# A nanobody against a putative bacterial restriction endonuclease domain

The target, a putative restriction endonuclease domain-containing protein from bacteria: MILPGGFKLPNGAERSPDASWIHKDRWNSLTPAEKEKFAPLCPDFVAELMSPSDSLEKTRLKMQEYMENGARLGWLINRRQKQVEIYRPDQEVEILQNPQFLSGETILPDFTLDLTDIW

The starting binder, a 126-residue nanobody: QVQLVESGGGLVQAGGSLRLSCAASGRTSSIRSVGWFRQAQGKEREFVATILLRSGKTYYTNSVKGRFTISRDDATNTVYLQMNSLKPEDTAIYYCAALTLLSGIVSTNELIYDYWGQGTQVTVSS

Modelled complex:
């Protein structure tokens, strides 16, 4: 499920990624009260779209935090530099310059970002 | 807070044409893409077509390629589905849906669309 909400990560941090996706079984295991505030889980997928005021280094730290807390795929999208960083658990960050498409991979089947619509 | 209203459904003979409209109101500047889904009686809702509003790019399910065209009129906040060469298998309730999360997302998964119309019936008689 794509949700514009906030999450309370296993490490206790409260985060509100620009985009997130959670497998429906995990989301449906929450009570209605938990869904109305910072949900006590880390999304399976997160994306951060940098605004001009965002620090790249602070955003990278958030991306690493998501991966350490259970996220399985993350996108850091830097529109100013037309650069994408792809985060996967226990792997080196993949940096793409001016890519056209991003795949949700096995985590988000049937889910593609057409970056030419963003740049 | 986006509201979507479909119109243009009806009864048509096989081989005929219909044009569906999806009029958007409310916070329409938040809409990144509009998709059409359909649900035949006794079946799961399925993806038909989508248009990315920034670029105008379009995507279609295979069974409608060459017969259906999705388009938009930005002045009226309306998206259209032109359906030509209609077949009895196209009979369904047609829903428009809006995605507001990210620009550029192409997905057939109905769960990522944030807003839905109430649907319009299309019936194709043989």
């Amino acid at each position: 499920m794509i949700l514009p909400g906030g999450f309370k990560l296993p490490n206790g941090a409260e985060r509100s990624p620009d985009a997130s996706w959670i497998h429906k079984d995990r989301w449906n295991s929450l009570t209605p009260a938990e869904k109305e505030k910072f949900a006590p889980l880390c999304p399976d997928f997160v994306a951060e779209l940098m605004s001009p005021s965002d620090s790249l280094e602070k955003t990278r730290l958030k991306m690493q935090e998501y991966m350490e807390n259970g996220a399985r795929l993350g996108w850091l999208i830097n529109r100013r530099q037309k650069q994408v960083e792809i985060y996967r658990p226990d792997q080196e960050v993949e940096i793409l310059q001016n890519p056209q498409f991003l795949s949700g991979e096995t985590i988000l089947p049937d889910f593609t970002l057409d970056l030419t619509d963003i740049w | 807070q986006v509201q979507l209203v479909e119109s243009g459904g009806g009864l048509v003979q096989a081989g005929g044409s219909l044009r569906l409209s999806c009029a958007a109101s409310g916070r329409t500047s938040s809409i990144r893409s509009v998709g059409w889904f359909r649900q035949a009686q006794g079946k799961e809702r399925e993806f038909v077509a989508t248009i990315l509003l920034r670029s105008g790019k379009t995507y279609y399910t295979n069974s409608v390629k060459g017969r259906f065209t999705i388009s938009r009129d930005d002045a009226t906040n309306t998206v259209y589905l032109q359906m030509n060469s209609l077949k009895p298998e196209d009979t369904a309730i047609y829903y428009c849906a809006a995605l507001t999360l990210l620009s550029g997302i192409v997905s057939t998964n109905e769960l990522i669309y944030d807003y839905w119309g109430q649907g319009t019936q299309v019936t194709v008689s043989s």

Residues are numbered sequentially along each chain, not by an antibody scheme. The binder's CDR3 loop runs along a target strand from Phe111 to Asp114 and lays nonpolar side chains against the target's Ile2, Ala19 and Leu49. Its CDR2 loop faces an acidic patch formed by the target's Asp114 and the helical Asp117.

All structures and binding changes here are computed, not measured. Each variant is made from the best design so far and compared with it.

## The CDR3 leucines

The first variant combines L101F and V106N. The binder's Leu101 rests on the target's Ile2 and Ala19, while Val106 pairs its backbone with that of the target's Thr112. Predicted binding after these edits is much weaker. The model cannot place the binder reliably. The ring may crowd the surface, or asparagine may suit strand pairing less well than valine, but their effects cannot be separated.

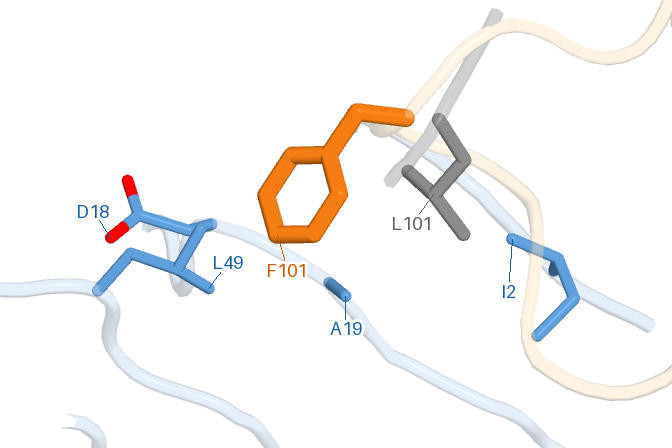
L101F, laid onto the earlier pose near the target's Ile2, Ala19 and Leu49, with the old side chain gray, the new one orange and target residues blue. Here and below, any dashes link polar atoms that lie close in one sampled model; some don't hold up in repeat predictions, and the text doesn't count them.

L102N changes the neighboring leucine, which sits against the target's Ala19 and Leu49. Looking at this edit, the predicted binding verdict is strongly unfavorable. No dependable pose emerges. Asparagine is close to leucine in size, so the likely problem is a polar amide giving up water to lie against nonpolar side chains.

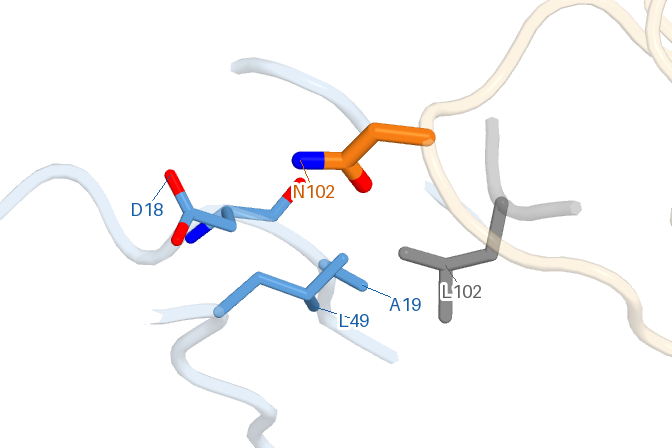
L102N, laid onto the earlier pose beside the target's Asp18, Ala19 and Leu49.

## The acidic patch and its partners

Y59R replaces a CDR2 tyrosine that hydrogen-bonds to the target's Asp114. Introduced into this binder, it is a large setback for predicted binding. The docking becomes uncertain. Although arginine complements aspartate in charge, the binder's Lys57 already forms a salt bridge there, and a rigid ring may position a hydrogen-bond donor better than a flexible chain does.

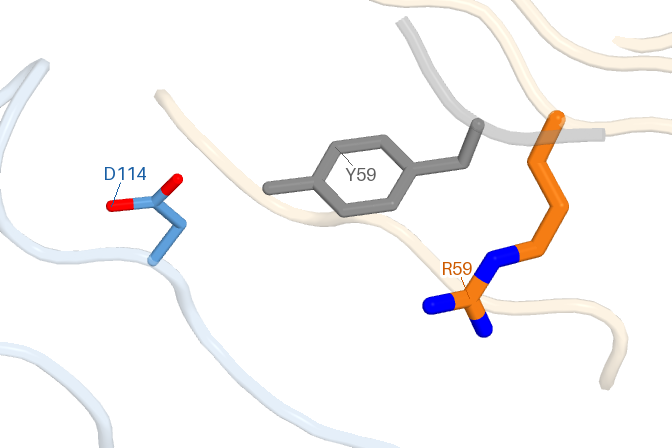
Y59R and the target's Asp114.

R54A and V106L come together. The binder's Arg54 lies against the target's Asp117 and hydrogen-bonds to its backbone, despite the like charge of the target's Arg79 nearby. Val106 pairs with the target's Thr112. Modelled binding after these edits is far weaker, and the binder has no settled position. Alanine cannot make arginine's side-chain contacts, and leucine favors strands less than valine does; either could contribute.

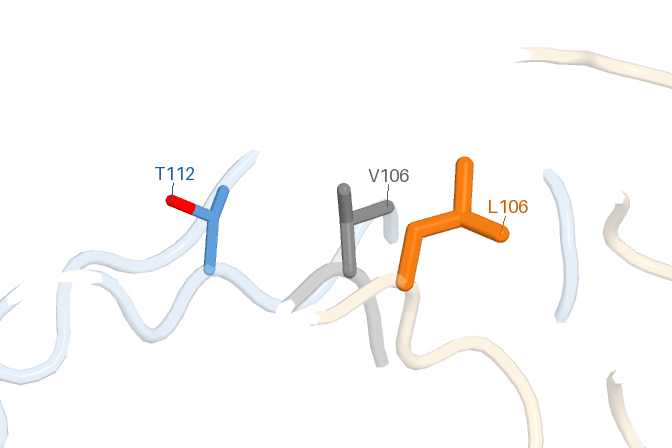
V106L, laid onto the earlier pose next to the target's Thr112.

R54K alone changes the same partner of the target's Asp117 while keeping its charge. Here the predicted binding verdict is unfavorable. The pose is again unreliable. Positive charge is evidently not enough: arginine's flat guanidinium group probably offers packing and hydrogen-bond geometry that lysine's amine cannot match.

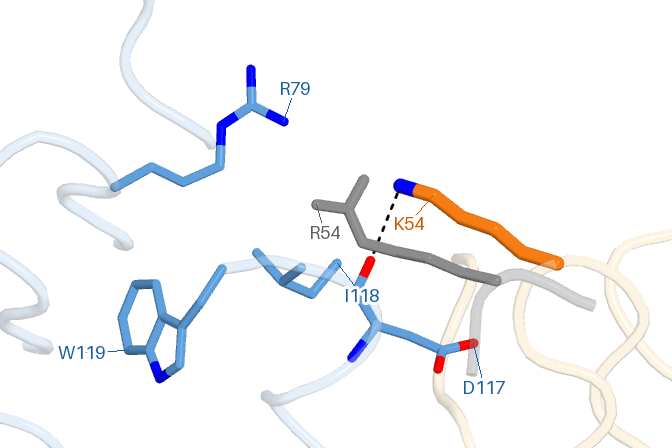
R54K with the target's Arg79, Asp117, Ile118 and Trp119.

R54Y, S103A and G104S alter residues that all hydrogen-bond to the target's Asp117. The binder's Gly104 also pairs with the backbone of the target's Asp114. Together they are a major setback for computed binding. No convincing complex forms. Losing the guanidinium and the serine hydroxyl could each matter, as could adding a side chain where the backbones meet.

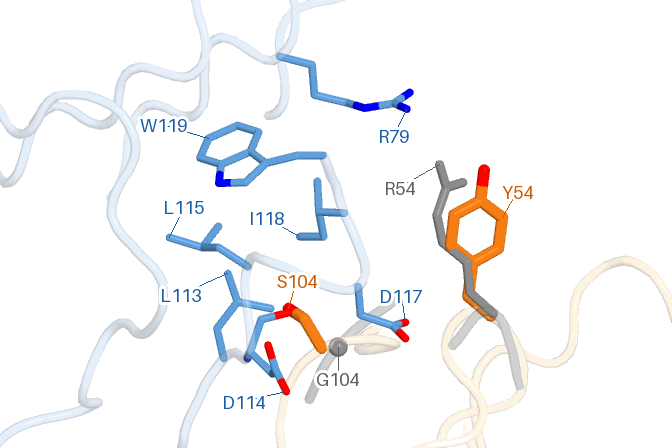
R54Y and G104S, laid onto the earlier pose near the target's Arg79, Asp114 and Asp117.

S103Y, G104A and I112T revisit that serine and glycine, and also change the binder's Ile112, which leans on the target's Ile2 and Phe111. Binding after these edits is expected to be much weaker. The model finds no trustworthy arrangement. Extra bulk at the small residues and reduced nonpolar packing at 112 are both plausible causes.

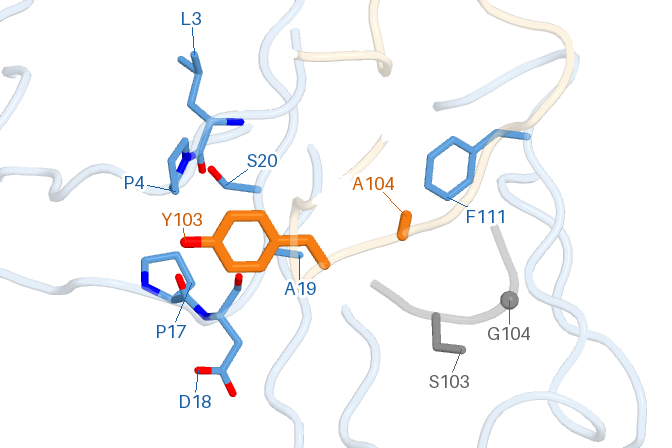
S103Y and G104A, laid onto the earlier pose, with target residues including Asp18, Ala19, Ser20 and Phe111.

S55Y replaces a CDR2 serine that hydrogen-bonds to the target's Asp117 through both backbone and side chain. For this edit, the predicted binding verdict is strongly unfavorable. The binder's placement is left in doubt. Tyrosine retains a hydroxyl but holds it much farther out, probably too far to grip the same carboxylate. The starting design remains the best so far.

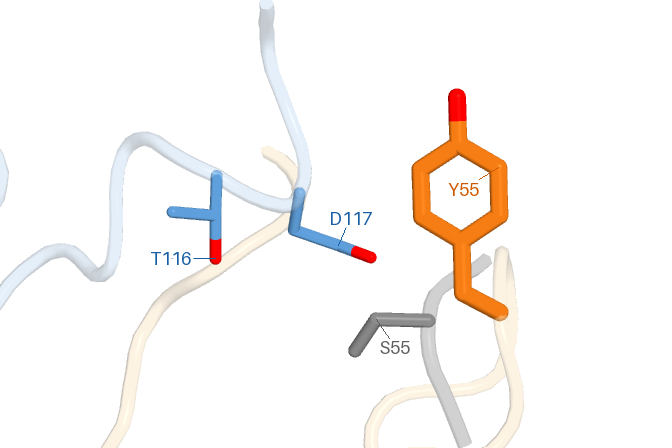
S55Y beside the target's Thr116 and Asp117.

## CDR3 along the target strand

T108S and L111E lie farther along CDR3. The binder's Thr108 only grazes the target's Asp110, and its Leu111 has no lasting target contact. Introduced into this binder, the pair is an improvement for predicted binding. Ser108 now makes a backbone-to-backbone hydrogen bond with the target's Asp110, while Glu111 brushes the target's Trp21 and His23. The smaller serine may let the backbones approach, and glutamate may suit an exposed position, though neither is tested alone. Both edits are carried forward.

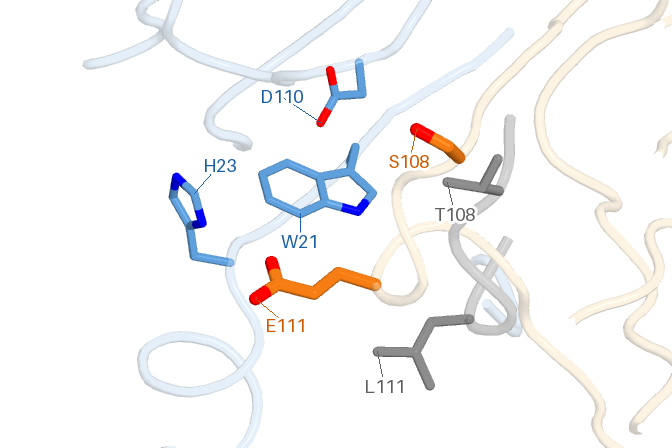
T108S and L111E with the target's Trp21, His23 and Asp110.

S103R changes only the CDR3 serine that hydrogen-bonds to the target's Asp117. Predicted binding after this edit is far weaker. No reliable pose remains, despite the opportunity for a salt bridge. The position probably lacks room for a long side chain, whatever its charge.

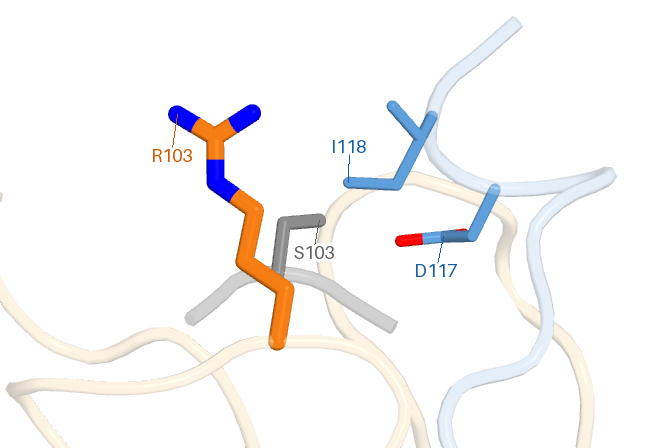
S103R, laid onto the earlier pose by the target's Asp117 and Ile118.

Y59F is paired with I112S. The binder's Tyr59 hydrogen-bonds to the target's Asp114, and its Ile112 now rests against the target's Trp21 and Phe111. Looking at the pair, the computed binding verdict is heavily unfavorable. The docking is unresolved. One edit deletes a hydrogen-bonding hydroxyl and the other strips nonpolar surface from an aromatic patch, so either could explain the loss.

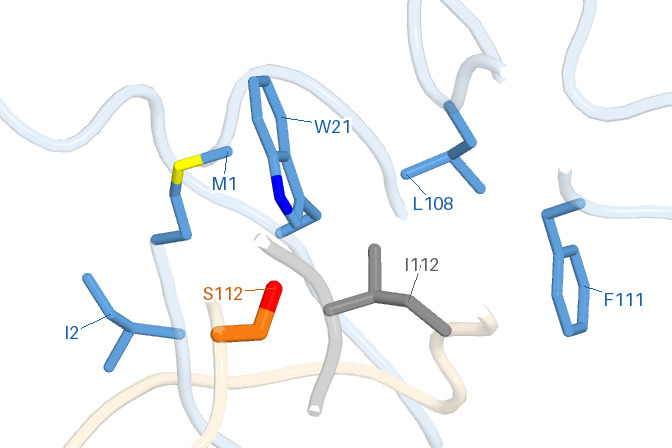
I112S among the target's Ile2, Trp21, Leu108 and Phe111.

S103T, I105M and V106L span the strand pairing. The binder's Ser103 bonds to the target's Asp117, Ile105 contacts its Phe111 and Leu113, and Val106 pairs with its Thr112. As a set, they are a large setback for modelled binding. The binder cannot be positioned with any certainty. Replacing the β-branched residues at 105 and 106 may loosen the extended backbone, or threonine's methyl may crowd position 103.

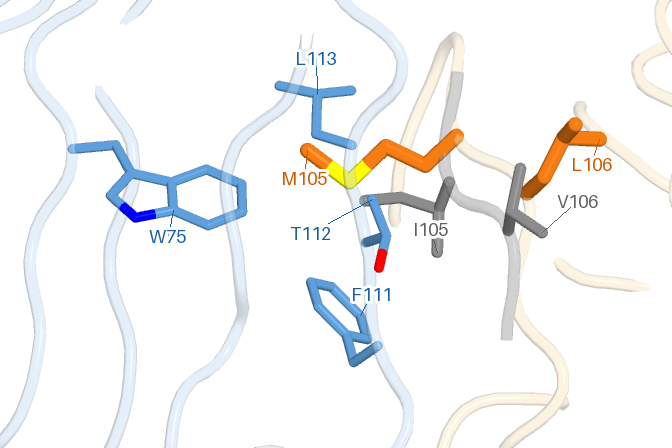
I105M and V106L, laid onto the earlier pose along the target's Phe111, Thr112 and Leu113.

R32K, K57R and I105V touch all three CDRs. Arg32, in CDR1, makes no persistent target contact. Lys57 forms a salt bridge with the target's Asp114 and a hydrogen bond with its Thr116, and Ile105 lies on the target's Phe111 and Leu113. Predicted binding after these edits is stronger. Lys32 stays clear of the target, Arg57 keeps the salt bridge without the Thr116 bond, and Val105 retains Phe111 but not Leu113. Preserving charge and β-branching may make the edits tolerable, but the contacts do not explain the gain. All three are carried forward.

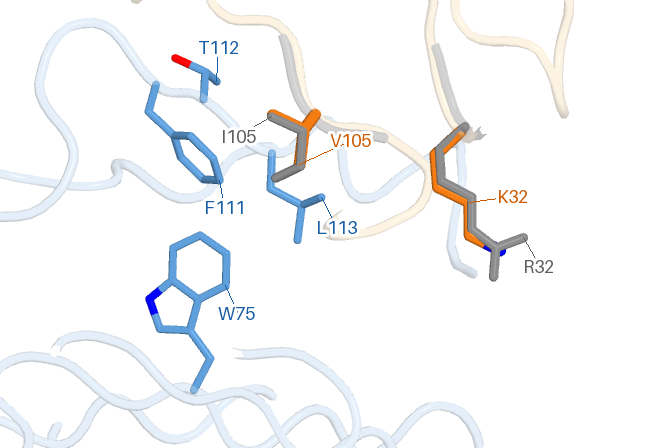
I105V and R32K, with the target's Trp75, Phe111, Thr112 and Leu113.

## Around the target's Ile2 and Ala19

Y59W, S103I and D114Y form the next variant. Tyr59 and Ser103 hydrogen-bond to the target's Asp114 and Asp117, respectively. The binder's own Asp114, in CDR3, touches the target's Ile2 and hydrogen-bonds to its backbone. Looking at these edits, the predicted binding verdict is strongly unfavorable. No credible pose results. Each puts a bulkier group in place of a hydrogen-bonding one, and their shares of the loss are unknown.

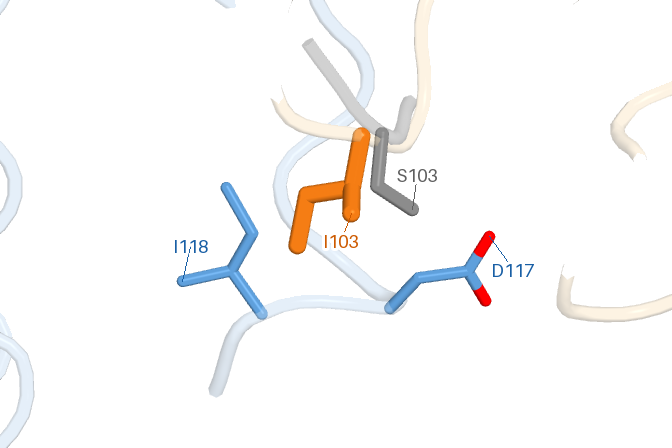
S103I near the target's Asp117 and Ile118.

D114V alone changes the binder aspartate that holds the target's Ile2. Introduced into this binder, it is a setback for predicted binding. Val114 makes only glancing contact with Ile2, and the hydrogen bond is gone. The useful partner here seems to be the target's polar backbone, which a valine side chain cannot satisfy.

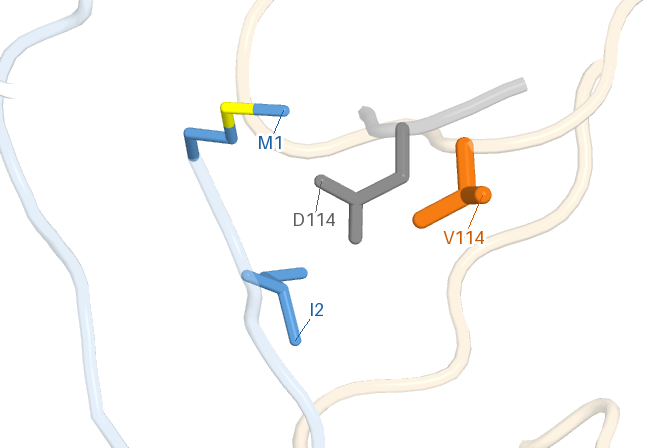
The binder's D114V beside the target's Met1 and Ile2.

L102M changes the leucine that by now touches the target's Ala19, Leu49 and Trp75. Binding after this edit is predicted to be stronger. Met102 keeps Ala19 and Trp75, leaves Leu49, and reaches the target's Ala47 and Leu113. Unlike the asparagine tried here, methionine is nonpolar, and its flexible, unbranched chain probably fits farther into this pocket. The edit is kept.

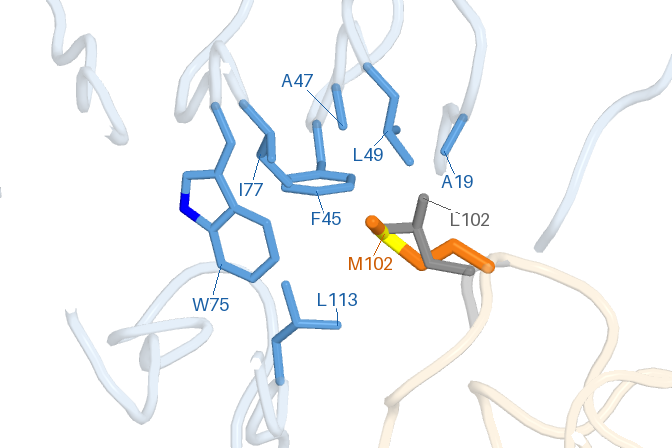
L102M among the target's Ala19, Ala47, Leu49, Trp75 and Leu113.

## The whole interface

The best design overall carries R32K, K57R, L102M, I105V, T108S and L111E. Its modelled interface is confident, and its predicted binding is far better than the starting design's.

Its sequence: QVQLVESGGGLVQAGGSLRLSCAASGRTSSIKSVGWFRQAQGKEREFVATILLRSGRTYYTNSVKGRFTISRDDATNTVYLQMNSLKPEDTAIYYCAALTLMSGVVSSNEEIYDYWGQGTQVTVSS

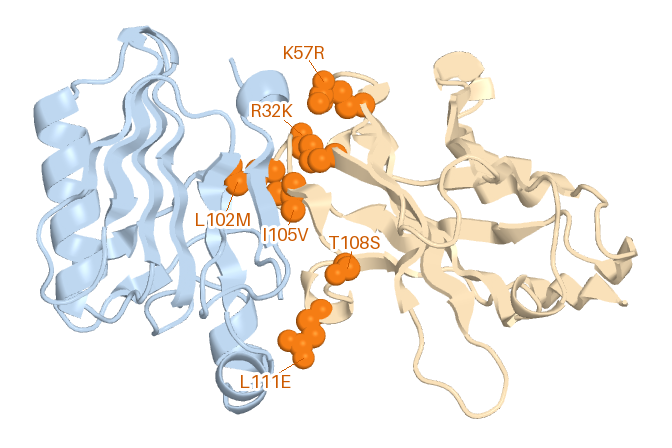
The final complex, with the target pale blue, the binder pale orange and side chains that differ from the start as orange spheres.

The predictions favor a binder that pairs its backbone with the target's Asp110, Thr112 and Asp114, here through Ser108, Val106 and Gly104. Beside that pairing they favor nonpolar side chains: methionine at 102 in the pocket around the target's Ala19 and Trp75, with Leu101, Val105 and Ile112 against the target's Phe111. Evidence for all of these except position 102 comes from contacts and combined edits.

At the acidic patch, the predictions favor well-placed hydrogen bonds over added charge. The binder's Arg54 and Ser55 serve the target's Asp117, while Tyr59 and a basic residue at 57 serve its Asp114. Serine remains preferred at binder position 103, although its bond to Asp117 is not evident in the final model, and aspartate is preferred over valine at binder position 114. The changes to avoid are a polar amide at 102, large side chains at 55 or 103, and replacement of Arg54 or Tyr59, even by a residue whose charge appears to suit the site.